The target is the UPF0102 protein F0L17_19235. Its binding site consists of a helical surface, the loop that follows it and the beginning of a strand.

Target sequence: MNGNNGSGSGNRGTKGRHGNNALGRYGEDLAARRLRESGMAVLDRNWRCRDGEIDIVARDADALVVCEVKTRRTGPYGHPTAAIGPNRAARLRRLASHWLTQRWLTRYGRPPTGGVRIDLVGVVLPERGAPQVQHLRGVA

Starting design, a 69-residue minibinder: EKAVDRELARKILGFAAKQIAKSKSVADAKESHEEYLFLTSQFFDPKLQKKIAKTLQKILDAYKKKHGQ

Backbone model:
């Protein structure tokens, strides 16, 4: 993917909460890999509109999945307090409806038969040891 | 914000009308109707969803009148 113009800050693949943060970009890459390894297709990343952004949009069989990625250096991954709150979940559903209308329905002409699901991927990047990745399905 | 939701609902209903009109059978049209009803129930508040459901039913009924009667 030719998403960057070199070393500078850009708006490709690094938009949103993980924008110009190298830690967030790495965590999101790990999340995308984890989703693909679980059999999901990654459809879009760091999609932004005037109302906000979505970290990863993916397909899991017949469902459209909007995935939020949370990356940090410490703490247990998948911590319950890292769950998506109701205000954020509502906003993600609104963003999903925009993405679905602009991309999915325009391309496929029919809705995802499994509907829309919100997932969370928690990524912990410790100073030592392997990254810890936990994928939580249907958190909202 | 409500104006934005209504515009979005209208766009989705446009896709529903196109897909249902192209259905090969009443069974396929019913399946598509159920898919759009499920989808929109995930996006919109109950008051707007009630209006969407009425429009989706009208779309299905129009198909049935044209192809099943």
């Amino acid at each position: 993917m030719n998403g960057n113009n070199g070393s500078g800050s850009g708006n490709r693949g690094t938009k949103g909460r993980h924008g110009n943060n190298a830690l967030g970009r790495y965590g999101e890459d790990l999340a995308a890999r984890r989703l693909r390894e679980s059999g999901m297709a990654v459809l879009d990343r760091n999609w932004r509109c005037r109302d906000g952004e979505i970290d990863i949009v993916a397909r899991d069989a017949d469902a459209l999945v909007v995935c939020e990625v949370k990356t940090r250096r410490t703490g247990p991954y998948g911590h319950p307090t890292a769950a998506i709150g109701p205000n954020r979940a509502a906003r993600l559903r609104r963003l999903a409806s925009h993405w679905l209308t602009q991309r999915w329905l325009t391309r496929y002409g029919r809705p995802p038969t499994g509907g829309v699901r919100i997932d969370l991927v928690g990524v912990v990047l410790p100073e030592r040891g392997a990254p810890q990745v936990q994928h939580l399905r249907g958190v909202a | 914000e409500k104006a934005v939701d209504r515009e979005l609902a209208r766009k989705i209903l446009g896709f529903a009308a196109k897909q249902i009109a192209k259905s090969k059978s009443v069974a396929d049209a019913k399946e598509s109707h159920e898919e759009y009803l499920f989808l929109t129930s995930q996006f919109f508040d109950p008051k707007l969803q009630k209006k969407i459901a009425k429009t989706l039913q009208k779309i299905l009924d129009a198909y049935k009148k044209k192809h099943g009667q």

Every structure and every effect on binding described here is predicted by computation, not measured.

In the starting design, the binder's first helix runs along target residues R94, S97, H98, T101, L105 and T106. Its second helix meets the target loop at R110, P111, T113 and G115, and also reaches A96, S97, L100 and V116. Each variant is made from, and compared with, the best design so far, called the incumbent. Substitutions are always in the binder.

What does E1V/F15Y do to the starting design?

Predicted binding is reduced. Binder E1 forms a salt bridge with target R94, and F15, on the first helix, rests against target L105 and T106. The variant removes the charge from one and adds a hydroxyl to the other, but it cannot be placed reliably on the target, and the two effects cannot be separated.

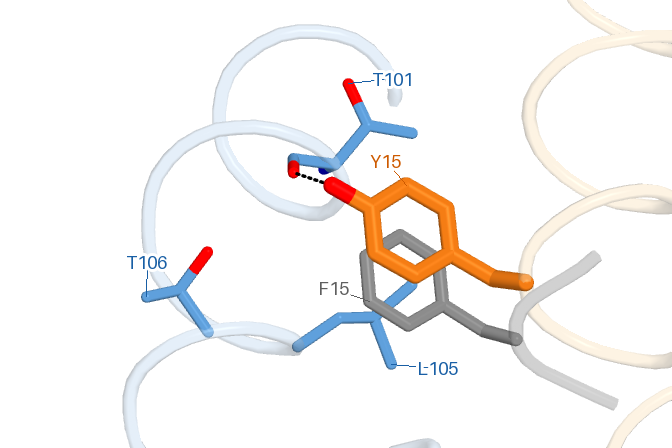
F15Y is shown beside target T101, L105 and T106, with the old side chain gray, the new one orange and target residues blue, as in all the close-ups. These views use one predicted model apiece and draw its polar contacts as dashes; the text counts only contacts that most of the models share.

How does Q42M, on the second helix, fare?

It is predicted to impair binding. Binder Q42 lies against target G115 and V116 and hydrogen-bonds to the V116 backbone. The variant has no dependable bound structure, but methionine lacks the amide that makes this bond, which plausibly accounts for the loss.

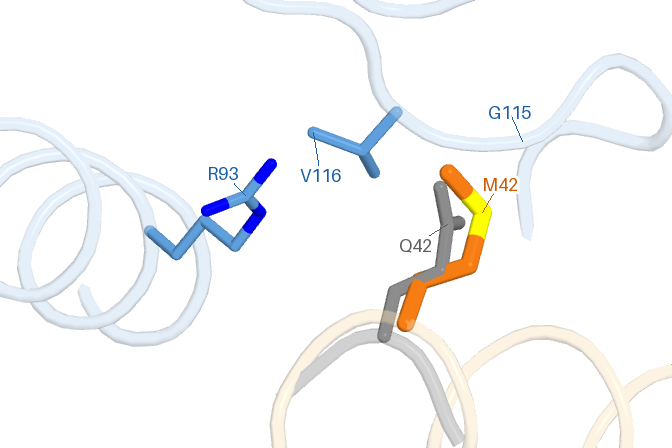
Q42M is shown with target R93, G115 and V116.

What about Q42R at the same position?

Predicted affinity decreases again, and the binding mode is uncertain. Arginine can donate hydrogen bonds, but it is longer than glutamine and brings a positive charge near target R93. A neutral amide seems better suited to the backbone of target V116.

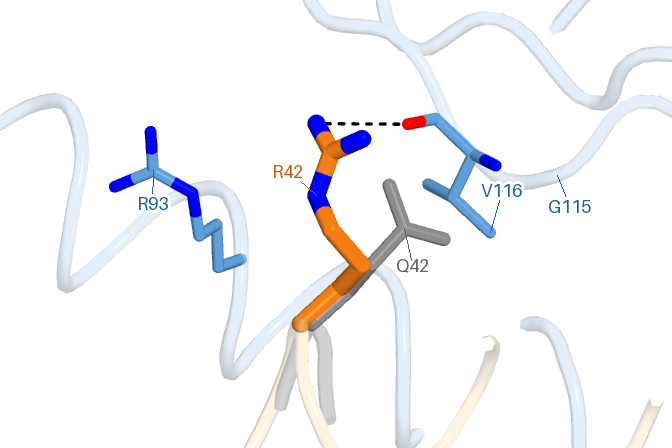
Q42R appears alongside target R93, G115 and V116.

What happens when Y36F removes a hydroxyl from the second helix?

Predicted binding is improved, and this variant becomes the incumbent. The tyrosine contacts target P111, whereas the phenylalanine fits against L105, R110 and P111. Binder S32 also gains a hydrogen bond to target R110. Without its polar tip, the ring probably settles more easily among the nonpolar parts of these side chains.

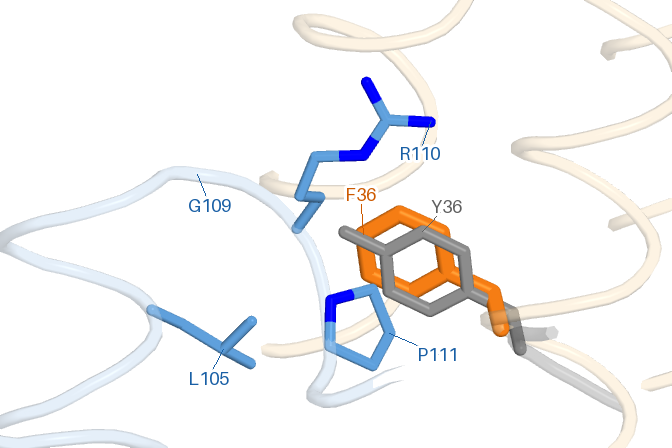
Y36F is shown with target L105, G109, R110 and P111.

What is the effect of L39E?

It is predicted to be strongly deleterious. In the starting design, L39 of the second helix sits against target L100 and P111. No reliable complex emerges with glutamate, and the likely cause is the cost of stripping water from a charged group between nonpolar residues.

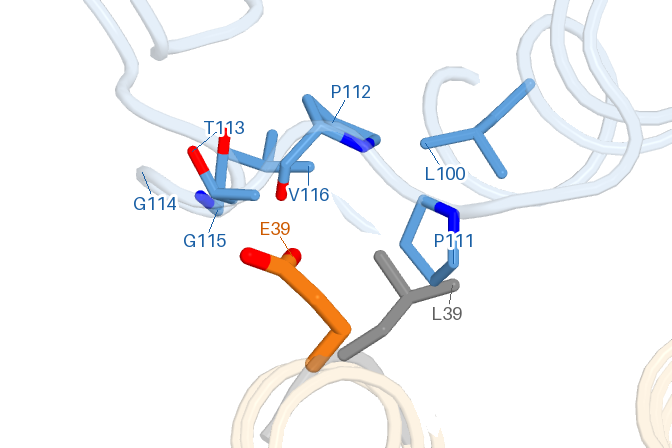
L39E is laid onto the earlier design's pose, with target L100 and P111 through V116.

How does F15Y behave as a single substitution?

Predicted affinity decreases sharply. Binder Y15 keeps the phenylalanine's contacts with target L105 and T106 and even adds a hydrogen bond to T106, so the contacts do not explain the result. Partly burying the hydroxyl may cost more than the new bond returns.

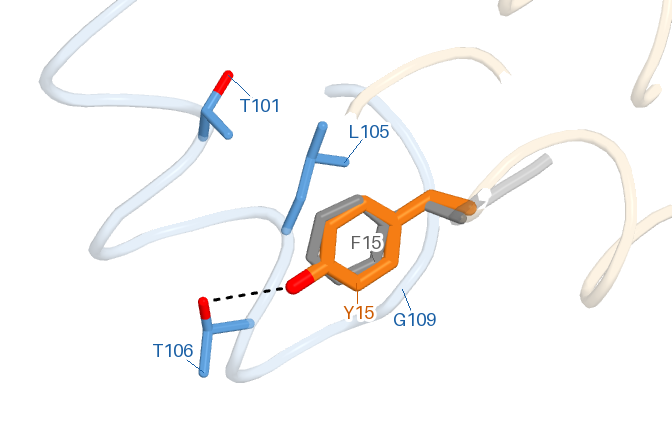
F15Y is drawn with target T101, L105, T106 and G109.

What follows when F38N exchanges a ring for a small amide?

Predicted binding is essentially unchanged, and the incumbent stays. F38, on the binder's second helix, lies over target G115, while asparagine makes no lasting contact. That contact apparently contributes little, despite the size of the ring.

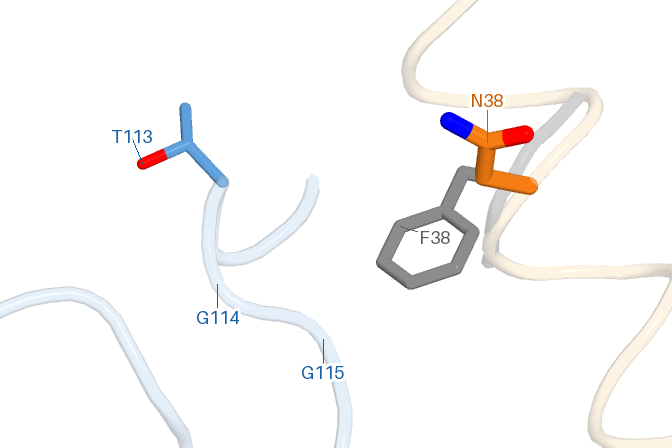
F38N appears beside target T113, G114 and G115.

What does I12T/F15W do on the first helix?

The pair is predicted to impair binding severely, and leaves no trustworthy bound structure. Binder I12 and F15 both touch target L105, and F15 also meets T106. Threonine makes this patch more polar and tryptophan may crowd it, though either or both could be responsible.

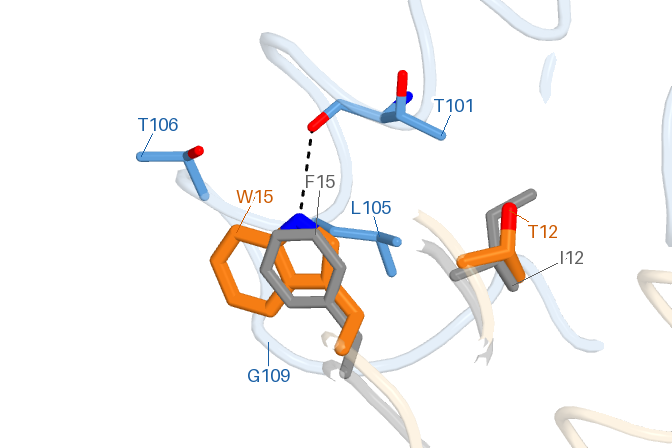
I12T/F15W is shown with target T101, L105, T106 and G109.

How does E1S/Q19A compare with the incumbent?

Predicted affinity increases, so both substitutions join Y36F in a new incumbent. Binder E1 by now only grazes target R94, and serine has no stable contact. Q19, on the first helix, leans on target R110, whereas alanine just brushes G109 and R110. Binder D28 gains a salt bridge with R110, perhaps because the arginine has more room, but neither substitution is tested alone.

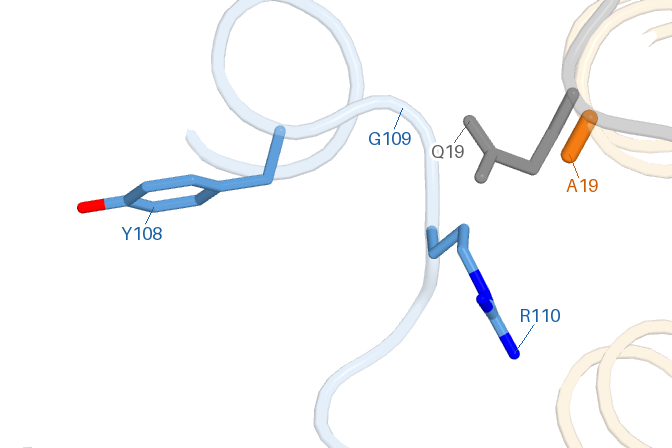
Q19A is drawn with target Y108, G109 and R110.

What comes of A19L/S32R?

Predicted binding is greatly reduced. Binder L19 reaches target G109, while R32 replaces serine's hydrogen bond to target R110 with a nearby positive charge. R110 loses its salt bridge with binder D28 and its contact with F36. Binder Q42 also stops resting against target V116, although binder L39 picks up target P112. Repulsion between the arginines is a reasonable explanation, but the larger residue at position 19 may contribute.

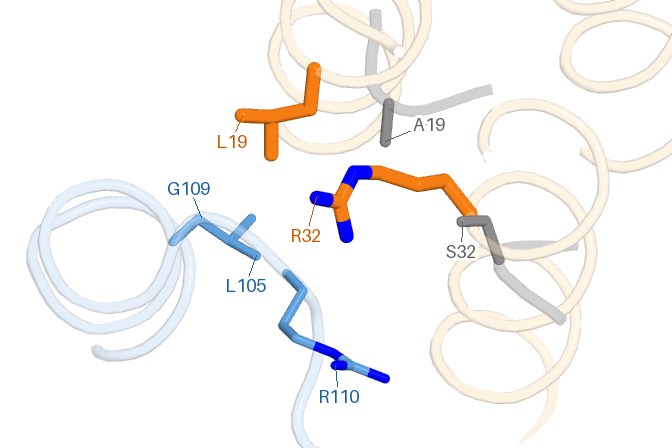
A19L/S32R appears with target L105, G109 and R110.

What if F36T/F38H replaces two phenylalanines on the second helix?

The combination is predicted to be highly deleterious, with no dependable placement on the target. It removes the F36 ring from target L105, R110 and P111, and changes the ring over G115. Because binder position 38 tolerates asparagine, suspicion falls mainly on F36T.

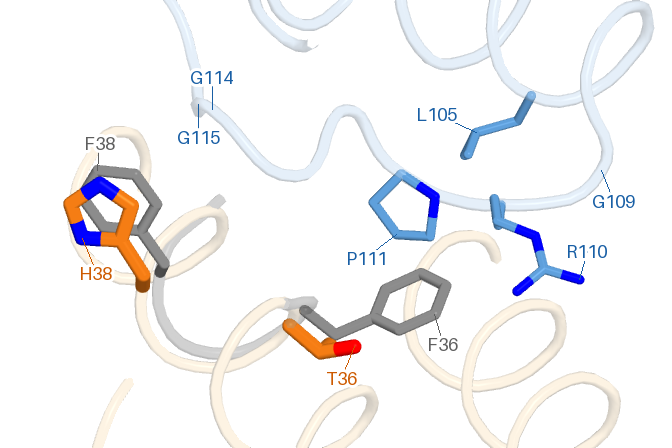
F36T/F38H is shown with target L105, G109, R110, P111, G114 and G115.

What does K2E/D28E change?

It is predicted to be neutral and is not carried forward. Binder position 2 has no persistent target contact with either charge. On the second helix, D28 forms a salt bridge with target R110, which the longer glutamate only skims, suggesting that this bridge is dispensable.

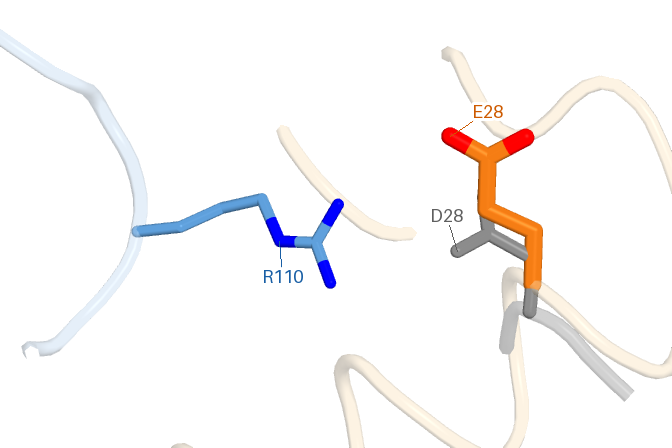
D28E is drawn beside target R110.

How does F43L, on the second helix, fare?

It is predicted to improve binding greatly and is added to the incumbent. The phenylalanine contacts target A96, S97 and V116, while leucine nestles against S97, L100 and V116. On the binder's first helix, V4 now reaches target R94, and I12 and F15 reach T101, although binder E35 loses target T113. The smaller side chain may fit this spot better and let the first helix sit more closely.

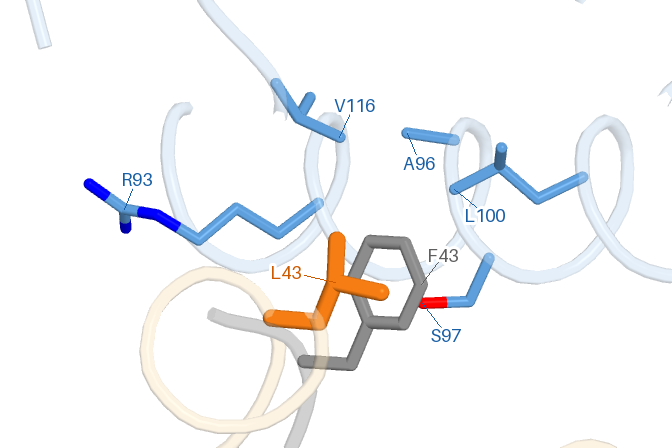
F43L is shown among target R93, A96, S97, L100 and V116.

What is the result of F36I/F38S?

Predicted affinity decreases steeply, and the bound arrangement is uncertain. The binder gives up one ring against target L105, R110 and P111 and another over G115. Isoleucine is still nonpolar, so position 36 may need the shape and reach of a ring as well, though a contribution from F38S cannot be excluded.

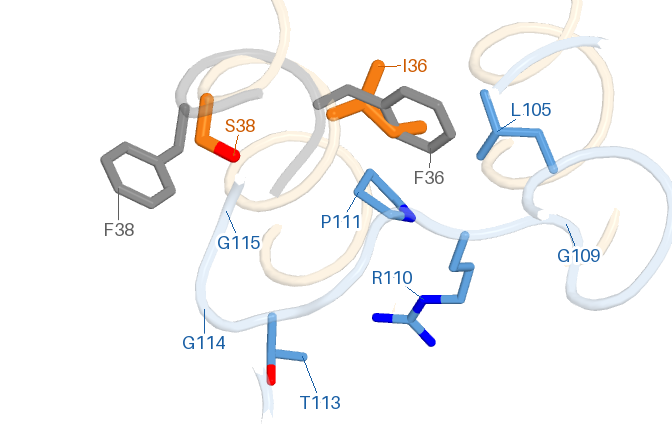
F36I/F38S is laid onto the earlier design's pose, with target residues including L105, R110, P111 and G115.

What happens when D5W/L8Y adds aromatic rings to the first helix?

Predicted binding is reduced. At binder position 5, a salt bridge with target R94 gives way to tryptophan lying against R93 and R94. Binder Y8 keeps leucine's contacts with target S97 and H98, adds R94, and hydrogen-bonds to D51 and H98. Elsewhere, binder K11 meets target T101 and binder E31 pairs with target R110, but binder S32 loses its hydrogen bond to R110 and Q42 its packing against target V116. The new contacts apparently fail to repay those lost.

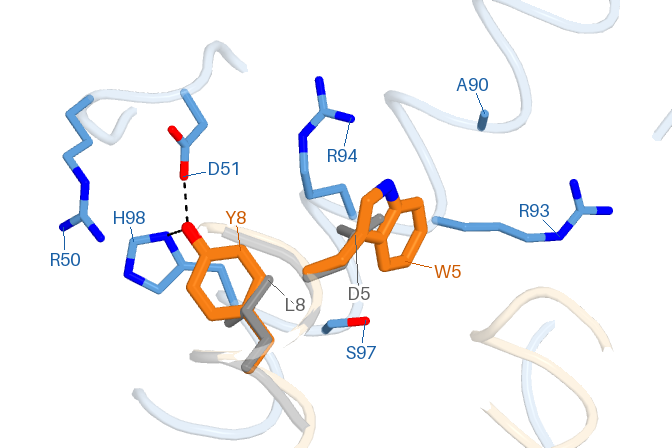
D5W/L8Y appears with target residues including D51, R93, R94, S97 and H98.

What does F36T do by itself?

It is predicted to impair binding severely. Threonine holds none of the ring's contacts with target L105, R110 and P111, and the binder shifts. Its I12, F15 and Q42 lose their packing against target L105, T101 and V116, respectively. This suggests that F36 helps position both helices.

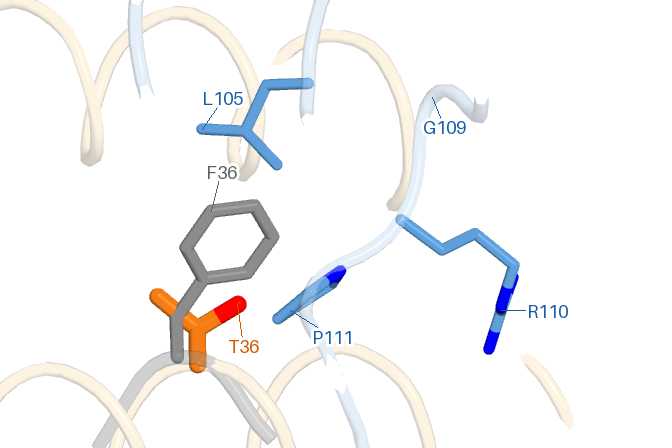
F36T is drawn with target L105, G109, R110 and P111.

How does the binder respond to F15V/L43V?

Predicted binding is much reduced. Binder F15 spans target T101, L105 and T106, but valine reaches only L105. Binder V43 touches target R94 and S97, giving up leucine's contacts with L100 and V116. Binder V4, I12 and S32 also lose target R94, L105 and R110, respectively, while binder E31 gains a salt bridge with R110. Valine may be too short at either position or at both.

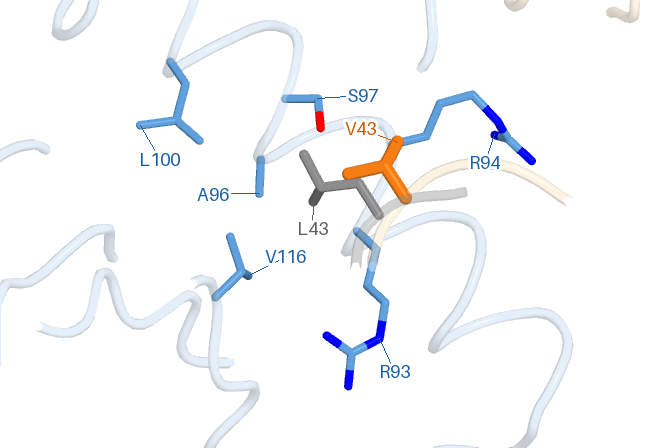
L43V is shown with target R93, R94, A96, S97, L100 and V116.

What about F38L?

The substitution is predicted to be neutral, so the incumbent keeps F38. Leucine lies against target G115 as phenylalanine does. Together with F38N, this indicates that the position has no particular need for a ring.

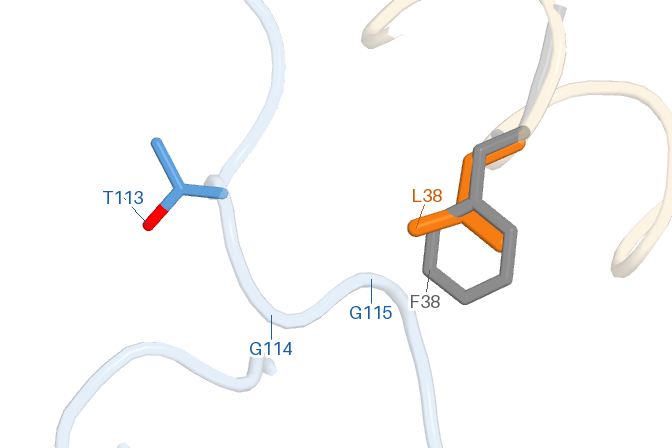
F38L appears beside target T113, G114 and G115.

What does D28E do on its own?

Predicted binding is about unchanged, and D28 is retained. Glutamate again makes only glancing contact with target R110 in place of aspartate's salt bridge. Binder E31 now pairs with that arginine, which may compensate.

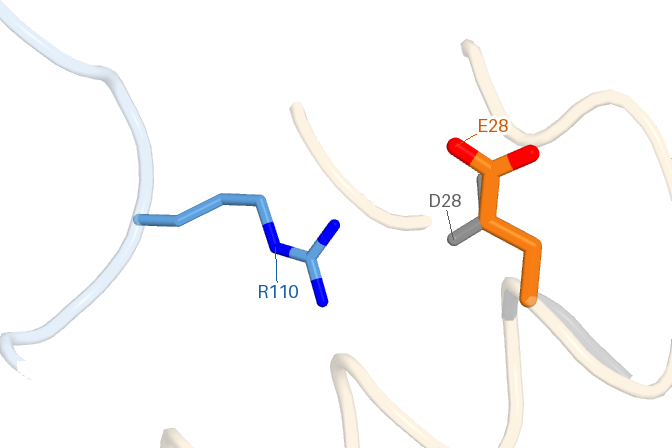
D28E is shown with target R110.

The best design overall carries E1S/Q19A/Y36F/F43L. Its predicted binding is greatly improved over the start, and its interface is modelled with confidence.

Final sequence: SKAVDRELARKILGFAAKAIAKSKSVADAKESHEEFLFLTSQLFDPKLQKKIAKTLQKILDAYKKKHGQ

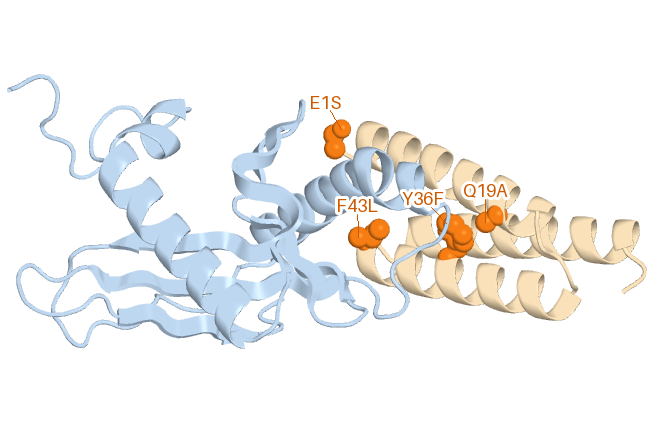
The whole final complex is shown with the target pale blue, the binder pale orange and the side chains of E1S/Q19A/Y36F/F43L as orange spheres.

What, then, does this target want from a binder?

The predictions favor a closely fitted nonpolar core. Binder position 36 does best with phenylalanine against target L105, R110 and P111, and position 43 with leucine against target S97, L100 and V116. Phenylalanine is also preferred at 15, over target T101, L105 and T106. Binder L39 and I12 complete this surface, although I12 is only changed as part of a pair. The predictions disfavor a ring hydroxyl at 15 or 36, a short side chain at 36 and a negative charge at 39.

Around the core, they favor glutamine at binder position 42, where it hydrogen-bonds to the backbone of target V116. The best design meets the target's arginines with acidic or small polar side chains: binder D5 pairs with R94, E7 with R50, and D28, S32 and E35 with R110. Paired substitutions suggest, less firmly, keeping position 19 small and avoiding a positive charge at 32 or large rings at 5 and 8. Positions 2, 28 and 38 appear more forgiving, and added hydrogen bonds are no guarantee of higher predicted affinity.